# Reading an antibody interface on CutA, mutation by mutation

CutA is a small bacterial protein, known as a divalent-cation tolerance protein. The site studied here spanned two helices and the nearby loops and strands, a surface rich in arginine and lysine.

Target sequence: MTYLVVLVTAKDVREAKRISRLIVEKKLAACCNILSGVRSIYRWEGKVCEGREALLVIKTRRELFRPLEKEIRRVHSYRVPEIIALPLEKGSPAYLDWLSSVTRPLKRRLG

Starting antibody Fv: VH: QVQLQQSGTELVMPGASVKMSCKASGYTFTNADIHWVKQRPGQGLEWIGSIDPYFNETSHNEKFKGKATLTVDESSSTAYMQLSSLTSEDSAVYFCSRSEDFTLVMAYWGQGTSVTVSS VL: DIVLTQSPAILSVSPGERVSFSCRASQNVHSFLHWYQQRTNESPRLIIKYASTLQSGIPSRFSGSGSGTDFTLSINSVESEDIADYYCQQDSPNADTFGGGTKLELK

Predicted structure:
């Protein structure tokens, strides 16, 4: 069983909470942590820019990434939202068992 | 049991400000947003804005930016709304509402505060 | 801003009849659409959340359906206690908005 930490930026806490509730309710994620006051520094049109955002730290199973991403894109205010994943290399066994138990199983398809 | 007790009726002069309160009990104050909703006599409901007491962040209906200021006092579990530069259009009942835990859904409502702006 | 249009403005029904309330959104609100009841001289009361989920403590004669832009609240057998104004509300990323309301009255 392979797990992911998925990082998503939202324009503010209101949006972050809206997304977090949706994905947890649909069992597409086990947990979503919300960090406010995220200062974003990035390059845009040849300049270094900055802005203020919120960050979602999402824990889920690898096979749920595609449906998770689809749901986030559907409701996200950004046209091209930042949705990136890191493999969860290690976790405590009890936590990972819980993570699997509260997220949706996917029915496998043949061919 | 969740309770939202709002402050009493206000009779105010045009051009003045008024600050009303919404005292919350029966839950962890920072787990839910407080929303404010306006209802003029015989009219429908109009969302003013909300405040997240955990993050101390607000959202406003654009119409009410500059009109309504939303704050919270965590130590007293009380939310406040101040209305400025009052006109007769501000005469209404103002409700506070608590969201469900960690959502935006307005599940619990106070009894309303009546504001009358007299000439 | 997302505009919610409720129709009709007034529904007149006899007790026991089925009634439906319409709410149309100017933009896609997905399932982020909620319904409230307000009896005369009372505060609003949440009845349906996320288009179709019945709020705890609300009678099962109430139901909700729809997604995207077209939503319906239904009462399958109206009782006298259901006489009230009914409002839909959406919670988009930018702001909440309410519909104009539909008044339910008895014939």
């Amino acid at each position: 069983m392979t797990y992911l930490v998925v990082l998503v930026t939202a324009k503010d806490v209101r949006e972050a909470k809206r997304i977090s509730r949706l994905i947890v309710e649909k069992k597409l994620a086990a947990c979503c942590n919300i960090l406010s006051g995220v200062r974003s520094i990035y390059r845009w049109e040849g300049k270094v820019c900055e802005g203020r955002e919120a960050l979602l730290v999402i824990k889920t199973r690898r096979e749920l990434f595609r449906p998770l991403e689809k749901e986030i894109r559907r409701v996200h205010s950004y046209r091209v939202p930042e949705i990136i994943a890191l493999p969860l290399e290690k976790g405590s066994p009890a936590y990972l068992d819980w993570l699997s138990s509260v997220t949706r199983p996917l029915k496998r398809r043949l061919g | 049991q969740v309770q939202l007790q709002q402050s009493g009726t206000e009779l105010v002069m045009p051009g003045a400000s008024v600050k009303m309160s919404c005292k919350a009990s029966g839950y962890t104050f920072t787990n839910a947003d407080i929303h404010w909703v306006k209802q003029r006599p015989g009219q429908g409901l109009e969302w003013i804005g909300s405040i997240d007491p955990y993050f101390n962040e607000t959202s406003h209906n654009e119409k009410f930016k500059g009109k309504a200021t939303l704050t919270v006092d965590e130590s007293s579990s009380t939310a406040y709304m101040q209305l400025s530069s009052l006109t007769s259009e501000d005469s209404a009942v103002y409700f506070c509402s608590r969201s469900e835990d960690f959502t935006l859904v307005m599940a619990y409502w106070g009894q309303g505060t009546s504001v009358t702006v007299s000439s | 801003d997302i505009v919610l249009t409720q129709s009709p403005a007034i529904l007149s029904v006899s007790p026991g009849e089925r009634v439906s309330f319409s709410c149309r959104a100017s933009q896609n609100v997905h399932s982020f659409l909620h319904w409230y009841q307000q009896r005369t001289n009372e505060s609003p009361r949440l009845i349906i959340k996320y288009a179709s989920t019945l709020q705890s403590g609300i009678p099962s004669r109430f139901s909700g359906s729809g997604s995207g832009t077209d939503f319906t609240l239904s009462i399958n057998s109206v009782e006298s206690e259901d006489i009230a104004d009914y409002y839909c509300q959406q919670d988009s990323p930018n702001a909440d908005t309410f519909g104009g309301g539909t008044k339910l009255e008895l014939k």

HC and LC mark the antibody's heavy and light chains, each numbered sequentially. All structures and binding effects here were computed, and none was measured. A script chose the mutations, building each mutant on the current lead, the best design up to that point.

## CDR-H2 and its partners

The first mutant was HC Phe55→Val + LC Tyr50→Arg. The phenylalanine lay against CutA's Val13, Ile34 and Ser36, while the tyrosine grazed its Arg21. Predicted affinity trailed far behind the starting design's, and the complex could not be modelled reliably. Valine may have been too small for its patch, or arginine repelled by Arg21.

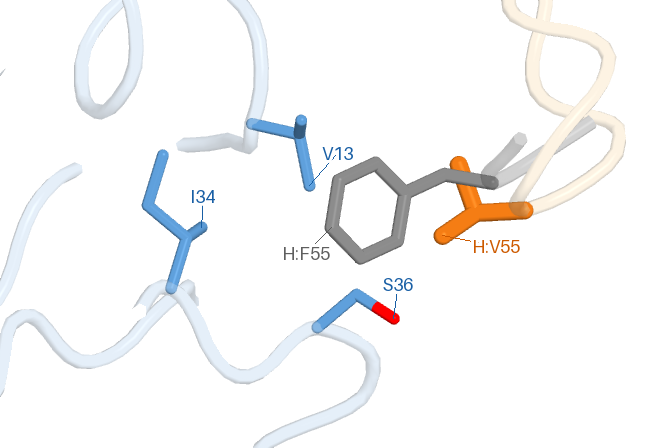
HC Phe55→Val beside CutA's Val13, Ile34 and Ser36, with the old side chain gray, the new one orange and target residues blue. Throughout, dashed lines are the polar contacts of just the one model drawn; the discussion ignores those that don't recur across predictions.

HC Asp33→Phe + HC Asp52→Val + LC Phe32→Tyr changed the aspartates salt-bridged to CutA's Lys17 and a ring resting on its Arg18, Leu22 and Val75. The modelled result was a large loss of binding, with no dependable placement of the antibody. Stripping Lys17 of its acidic partners was a plausible cause, though the added hydroxyl could have contributed.

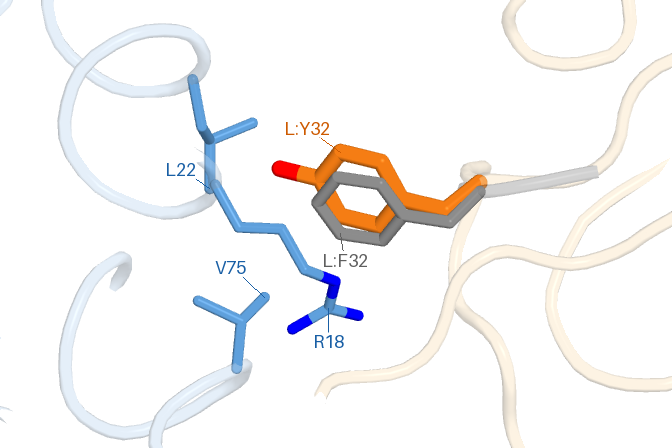
LC Phe32→Tyr, overlaid on the earlier design's pose, with CutA's Arg18, Leu22 and Val75.

HC Asp52→Asn + HC Phe55→Tyr made subtler changes opposite the target's Lys17 and Val13 patch. Per the model, the pair probably lowered affinity sharply, and the binding geometry was unresolved. Asparagine keeps aspartate's shape without its charge, and tyrosine adds a polar tip, so either could have been responsible.

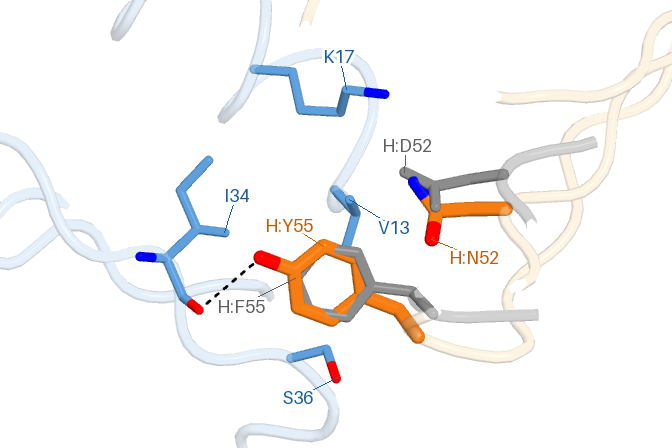
HC Phe55→Tyr and HC Asp52→Asn with CutA's Val13, Lys17, Ile34 and Ser36.

## CDR-H3 and CDR-L3

Next came HC Phe102→Trp + LC Ser92→Tyr + LC Ala95→Ser. Phe102 brushed CutA's Lys17 and Arg21, Ser92 hydrogen-bonded to its Arg14 through the backbone, and Ala95 skimmed the same arginine. The predicted affinity exceeded the starting design's, and this mutant became the current lead.

LC Tyr92 lay against the target's Arg18 and Val75 and hydrogen-bonded to the Val75 backbone, while HC Trp102 and LC Ser95 stayed peripheral. Neighboring backbone bonds rearranged, and HC Glu57 left CutA's Val13. The tyrosine made the most visible addition, but this mutant alone could not assign credit.

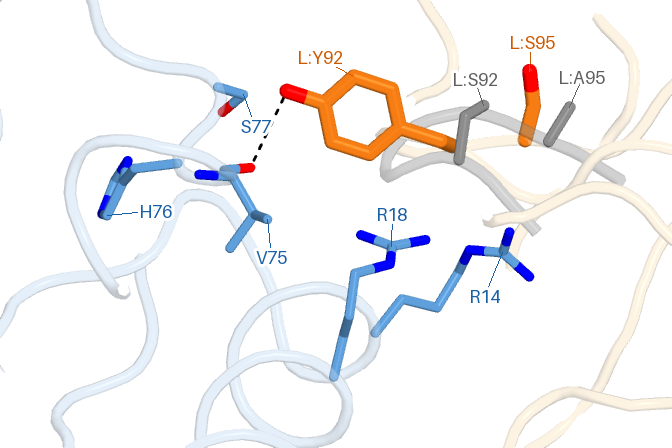
LC Ser92→Tyr and LC Ala95→Ser with CutA's Arg14, Arg18, Val75, His76 and Ser77.

HC Trp102→Asp replaced a ring that only grazed the target's Arg21. Computed binding showed a large loss relative to the current lead, and no trustworthy complex emerged. So light a contact did not explain this; perhaps the ring supported the shape of CDR-H3.

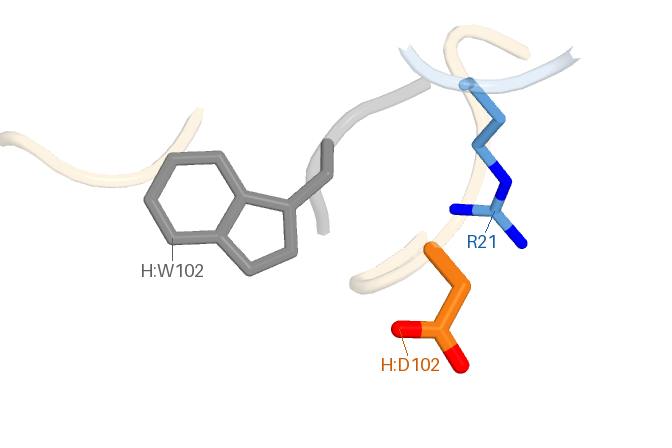
HC Trp102→Asp, overlaid on the earlier design's pose, near CutA's Arg21.

LC Asp91→Glu lengthened an acid that formed a salt bridge with CutA's Arg18 and backbone hydrogen bonds with its Arg14 and Arg18. According to the model, it probably boosted affinity, and it was carried forward. The contacts were unchanged, leaving the reason uncertain, though the extra methylene may have let the charges meet with less strain.

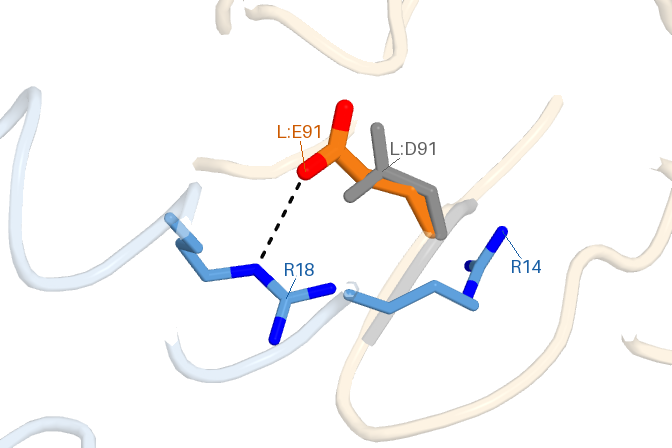
LC Asp91→Glu with CutA's Arg14 and Arg18.

## Around the target's arginines

HC Glu57→Leu altered a residue that by now formed a salt bridge with CutA's Arg52. Expected affinity fell well short of the current lead's. Leucine settled against the target's Val13, and LC His30 lost its packing against Arg74. The hydrophobic contact was apparently a poor trade for the charge pair.

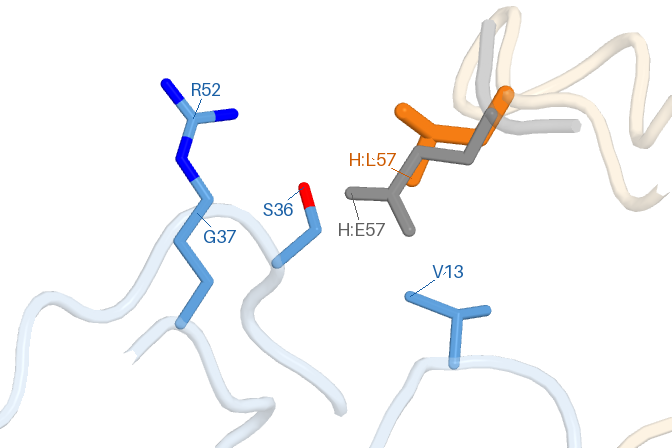
HC Glu57→Leu with CutA's Val13, Ser36, Gly37 and Arg52.

LC Tyr50→Phe + LC Glu91→Ser removed the hydroxyl from a ring at the edge of CutA's Arg21, along with the acid paired with its Arg18. The binding prediction was a steep loss, without a credible docked structure. Serine cannot form a salt bridge, which made it the likelier cause, although it was not tested alone.

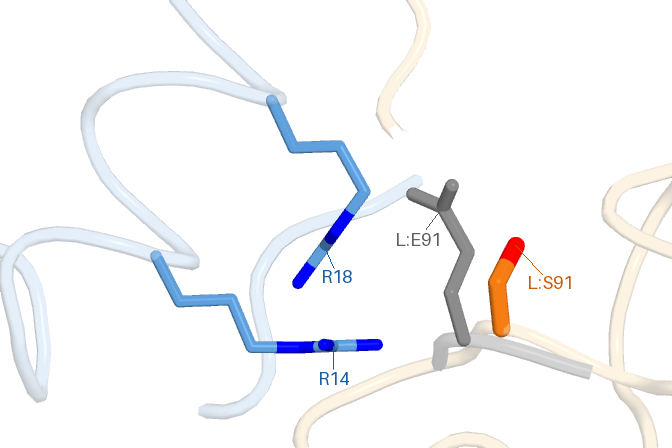
LC Glu91→Ser with CutA's Arg14 and Arg18.

In HC Ser59→Pro + LC Pro93→Thr, the original serine lightly touched CutA's Arg14. The original proline sat against its Ser77 and made a backbone hydrogen bond to its Arg18. The model suggested much lower affinity.

HC Pro59 leaned on Arg14, and LC Thr93 turned its backbone bond to that residue too. Despite some added packing elsewhere, Arg18 lost its salt bridge with LC Glu91 and its contact with LC Tyr92. Proline restricts the backbone, so removing it may have loosened CDR-L3, while adding one may have strained CDR-H2.

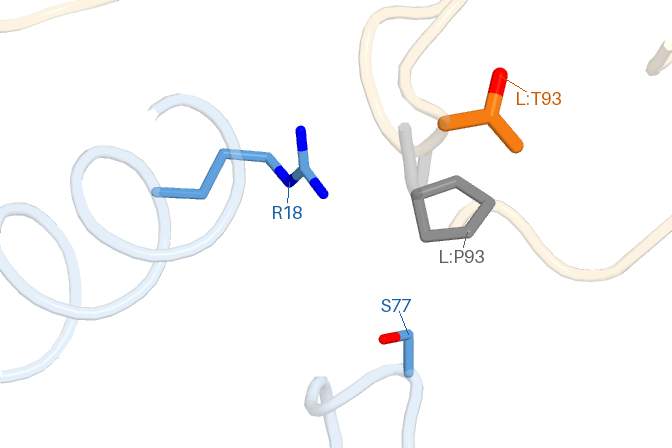
LC Pro93→Thr with CutA's Arg18 and Ser77.

HC Thr103→Met + LC Tyr92→Arg changed a threonine resting on CutA's Arg21 and the ring spanning its Arg18 and Val75. Modelled affinity was far below the current lead's, and the antibody's position was uncertain. An arginine beside Arg18 would invite repulsion, though the longer methionine could also have fitted poorly.

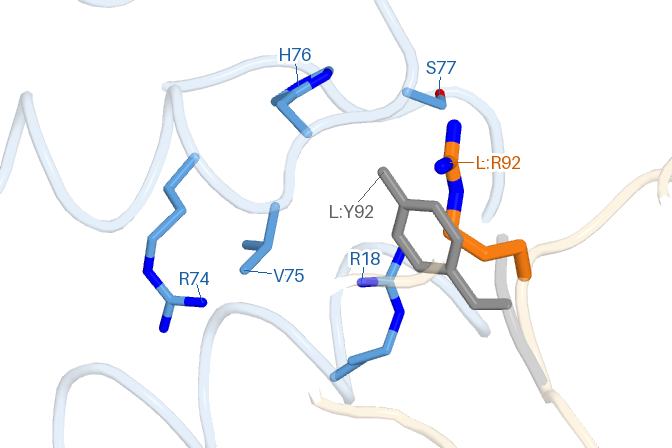
LC Tyr92→Arg with CutA's Arg18, Arg74, Val75, His76 and Ser77.

LC Tyr92→Ser restored the starting residue in place of that same ring, which also hydrogen-bonded to the target's Val75 backbone. The computed result was a large drop in binding. Serine returned to its backbone bond with CutA's Arg14, and several neighbors resumed their starting contacts. This isolated the tyrosine's value, which probably came from covering Arg18 and Val75 while reaching a backbone partner.

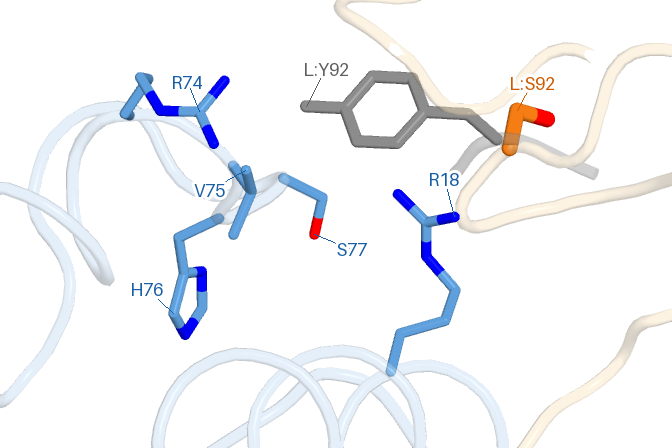
LC Tyr92→Ser with CutA's Arg18, Arg74, Val75, His76 and Ser77.

HC Glu100→Gln neutralized a residue with no persistent target contact. Per the model, it probably left affinity about the same, and it was not kept. Glutamine also stayed clear of CutA, although HC Trp102 and LC Tyr50 engaged the target's Arg21 more closely. An acid without a direct partner seemed to matter little here.

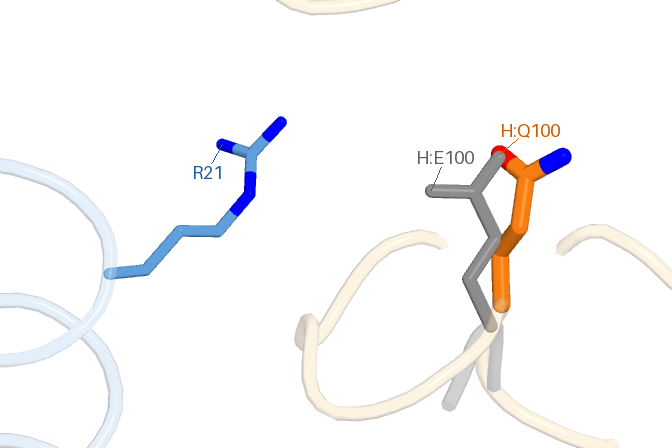
HC Glu100→Gln shown with CutA's Arg21.

## The light-chain loops and the heavy-chain flank

LC Ser31→Glu + LC Asn94→Ser combined two loop positions. Ser31 had no lasting contact, whereas Asn94 touched CutA's Lys11, hydrogen-bonded to its Asp12 and made a backbone bond to its Arg14. Predicted affinity surpassed the current lead's, and this mutant took its place.

LC Glu31 formed a salt bridge with the target's Arg74, while LC Ser94 kept the hydrogen bonds and gave up Lys11. The new charge pair was an appealing explanation, but neither mutation was tried separately.

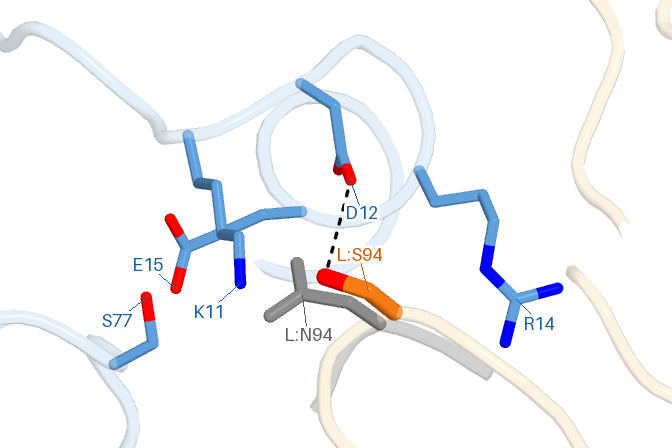
LC Asn94→Ser with CutA's Lys11, Asp12, Arg14, Glu15 and Ser77.

HC Leu104→Ile + LC Pro93→Leu + LC Ser94→Tyr changed a leucine lying against CutA's Arg14 and the loop residues contacting its Asp12, Arg14, Arg18 and Ser77. Modelled binding suffered a large loss. Isoleucine kept the Arg14 contact, but both new LC residues disengaged, with LC Tyr92 picking up a backbone bond to Arg18. The bulkier pair probably did not fit this tight turn.

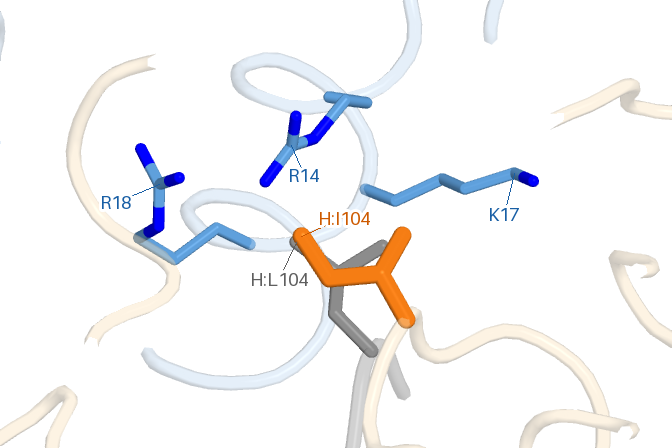
HC Leu104→Ile with CutA's Arg14, Lys17 and Arg18.

LC Glu31→Ser + LC Glu91→Phe replaced the acids paired with the target's Arg74 and Arg18, respectively. The model indicated that affinity probably fell sharply, and it offered no reliable complex. Losing those salt bridges was a likely cause, perhaps compounded by crowding from the new ring.

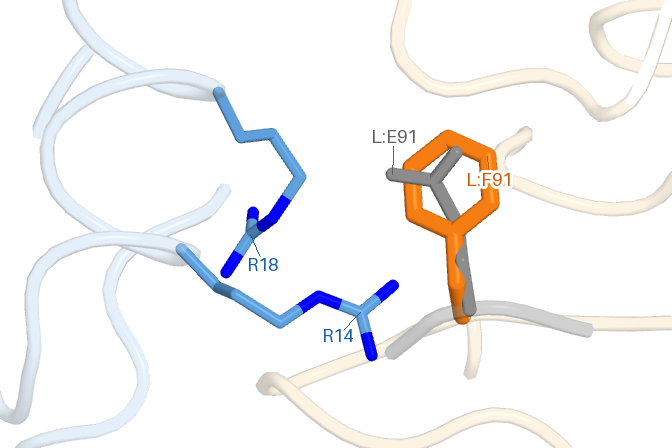
LC Glu91→Phe with CutA's Arg14 and Arg18.

HC Asp33→Ser + HC His35→Asn + HC Glu57→Asp altered a salt bridge to CutA's Lys17, a glancing contact with its Arg14 and the salt bridge to its Arg52. Expected affinity trailed the current lead's, though less drastically than in the other losses.

Ser33 still hydrogen-bonded to Lys17, Asn35 made no regular contact, and Asp57 lay against Val13. The shorter acid apparently could not reach Arg52, and the weaker link to Lys17 may have added to the cost.

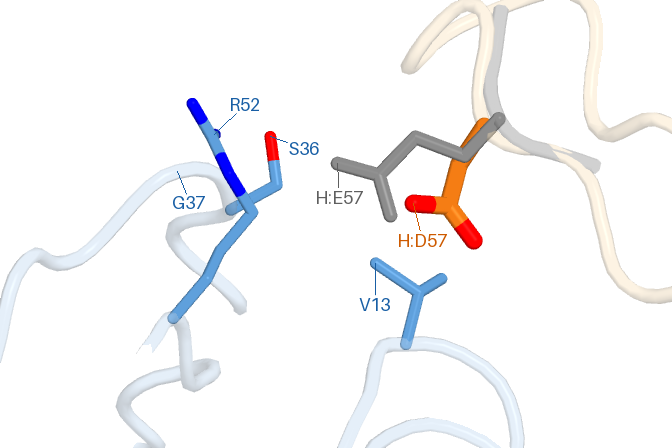
HC Glu57→Asp with CutA's Val13, Ser36, Gly37 and Arg52.

LC Phe32→Asp put an acid in place of the ring covering CutA's Arg18 and Val75. The computed outcome was a large loss of binding. Aspartate did form a salt bridge with Arg18, but LC Glu91 lost its own. The mutation seemingly just swapped the arginine's partner while sacrificing hydrophobic packing.

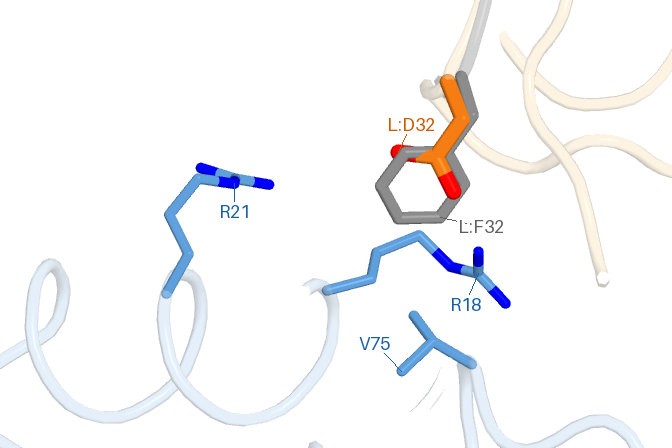
LC Phe32→Asp with CutA's Arg18, Arg21 and Val75.

## What CutA wants from a binder

The best design carried HC Phe102→Trp + LC Ser31→Glu + LC Asp91→Glu + LC Ser92→Tyr + LC Asn94→Ser + LC Ala95→Ser. Its predicted binding was far better than the starting design's, and its interface was modelled with confidence.

Final sequence: VH: QVQLQQSGTELVMPGASVKMSCKASGYTFTNADIHWVKQRPGQGLEWIGSIDPYFNETSHNEKFKGKATLTVDESSSTAYMQLSSLTSEDSAVYFCSRSEDWTLVMAYWGQGTSVTVSS VL: DIVLTQSPAILSVSPGERVSFSCRASQNVHEFLHWYQQRTNESPRLIIKYASTLQSGIPSRFSGSGSGTDFTLSINSVESEDIADYYCQQEYPSSDTFGGGTKLELK

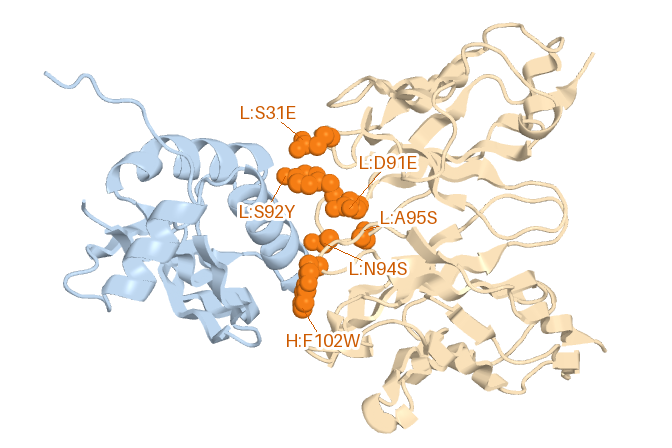
The whole final complex, with CutA pale blue, the antibody pale orange and side chains that differ from the start as orange spheres.

The predictions favored acids placed within reach of particular target charges: HC Asp33 and Asp52 at Lys17, HC Glu57 at Arg52, LC Glu31 at Arg74 and LC Glu91 at Arg18. Single mutations supported glutamate at HC 57 and LC 91 most directly. LC Asp96 paired with Arg14 but was never varied.

They also favored aromatic rings among those charges. LC Phe32 and Tyr92 covered CutA's Arg18 and Val75, with the tyrosine bonding to the Val75 and His76 backbone. HC Trp102 mattered despite little direct contact. HC Phe55 on the Val13 patch and the compact LC Pro93–Ser94 turn also looked worth keeping, although they were only changed alongside other residues.

The changes to avoid, by these predictions, were removing paired acids, shrinking those rings, crowding the CDR-L3 turn and probably setting arginine against arginine. Even on this basic surface, an extra acid was disfavored when it came at the price of an aromatic ring.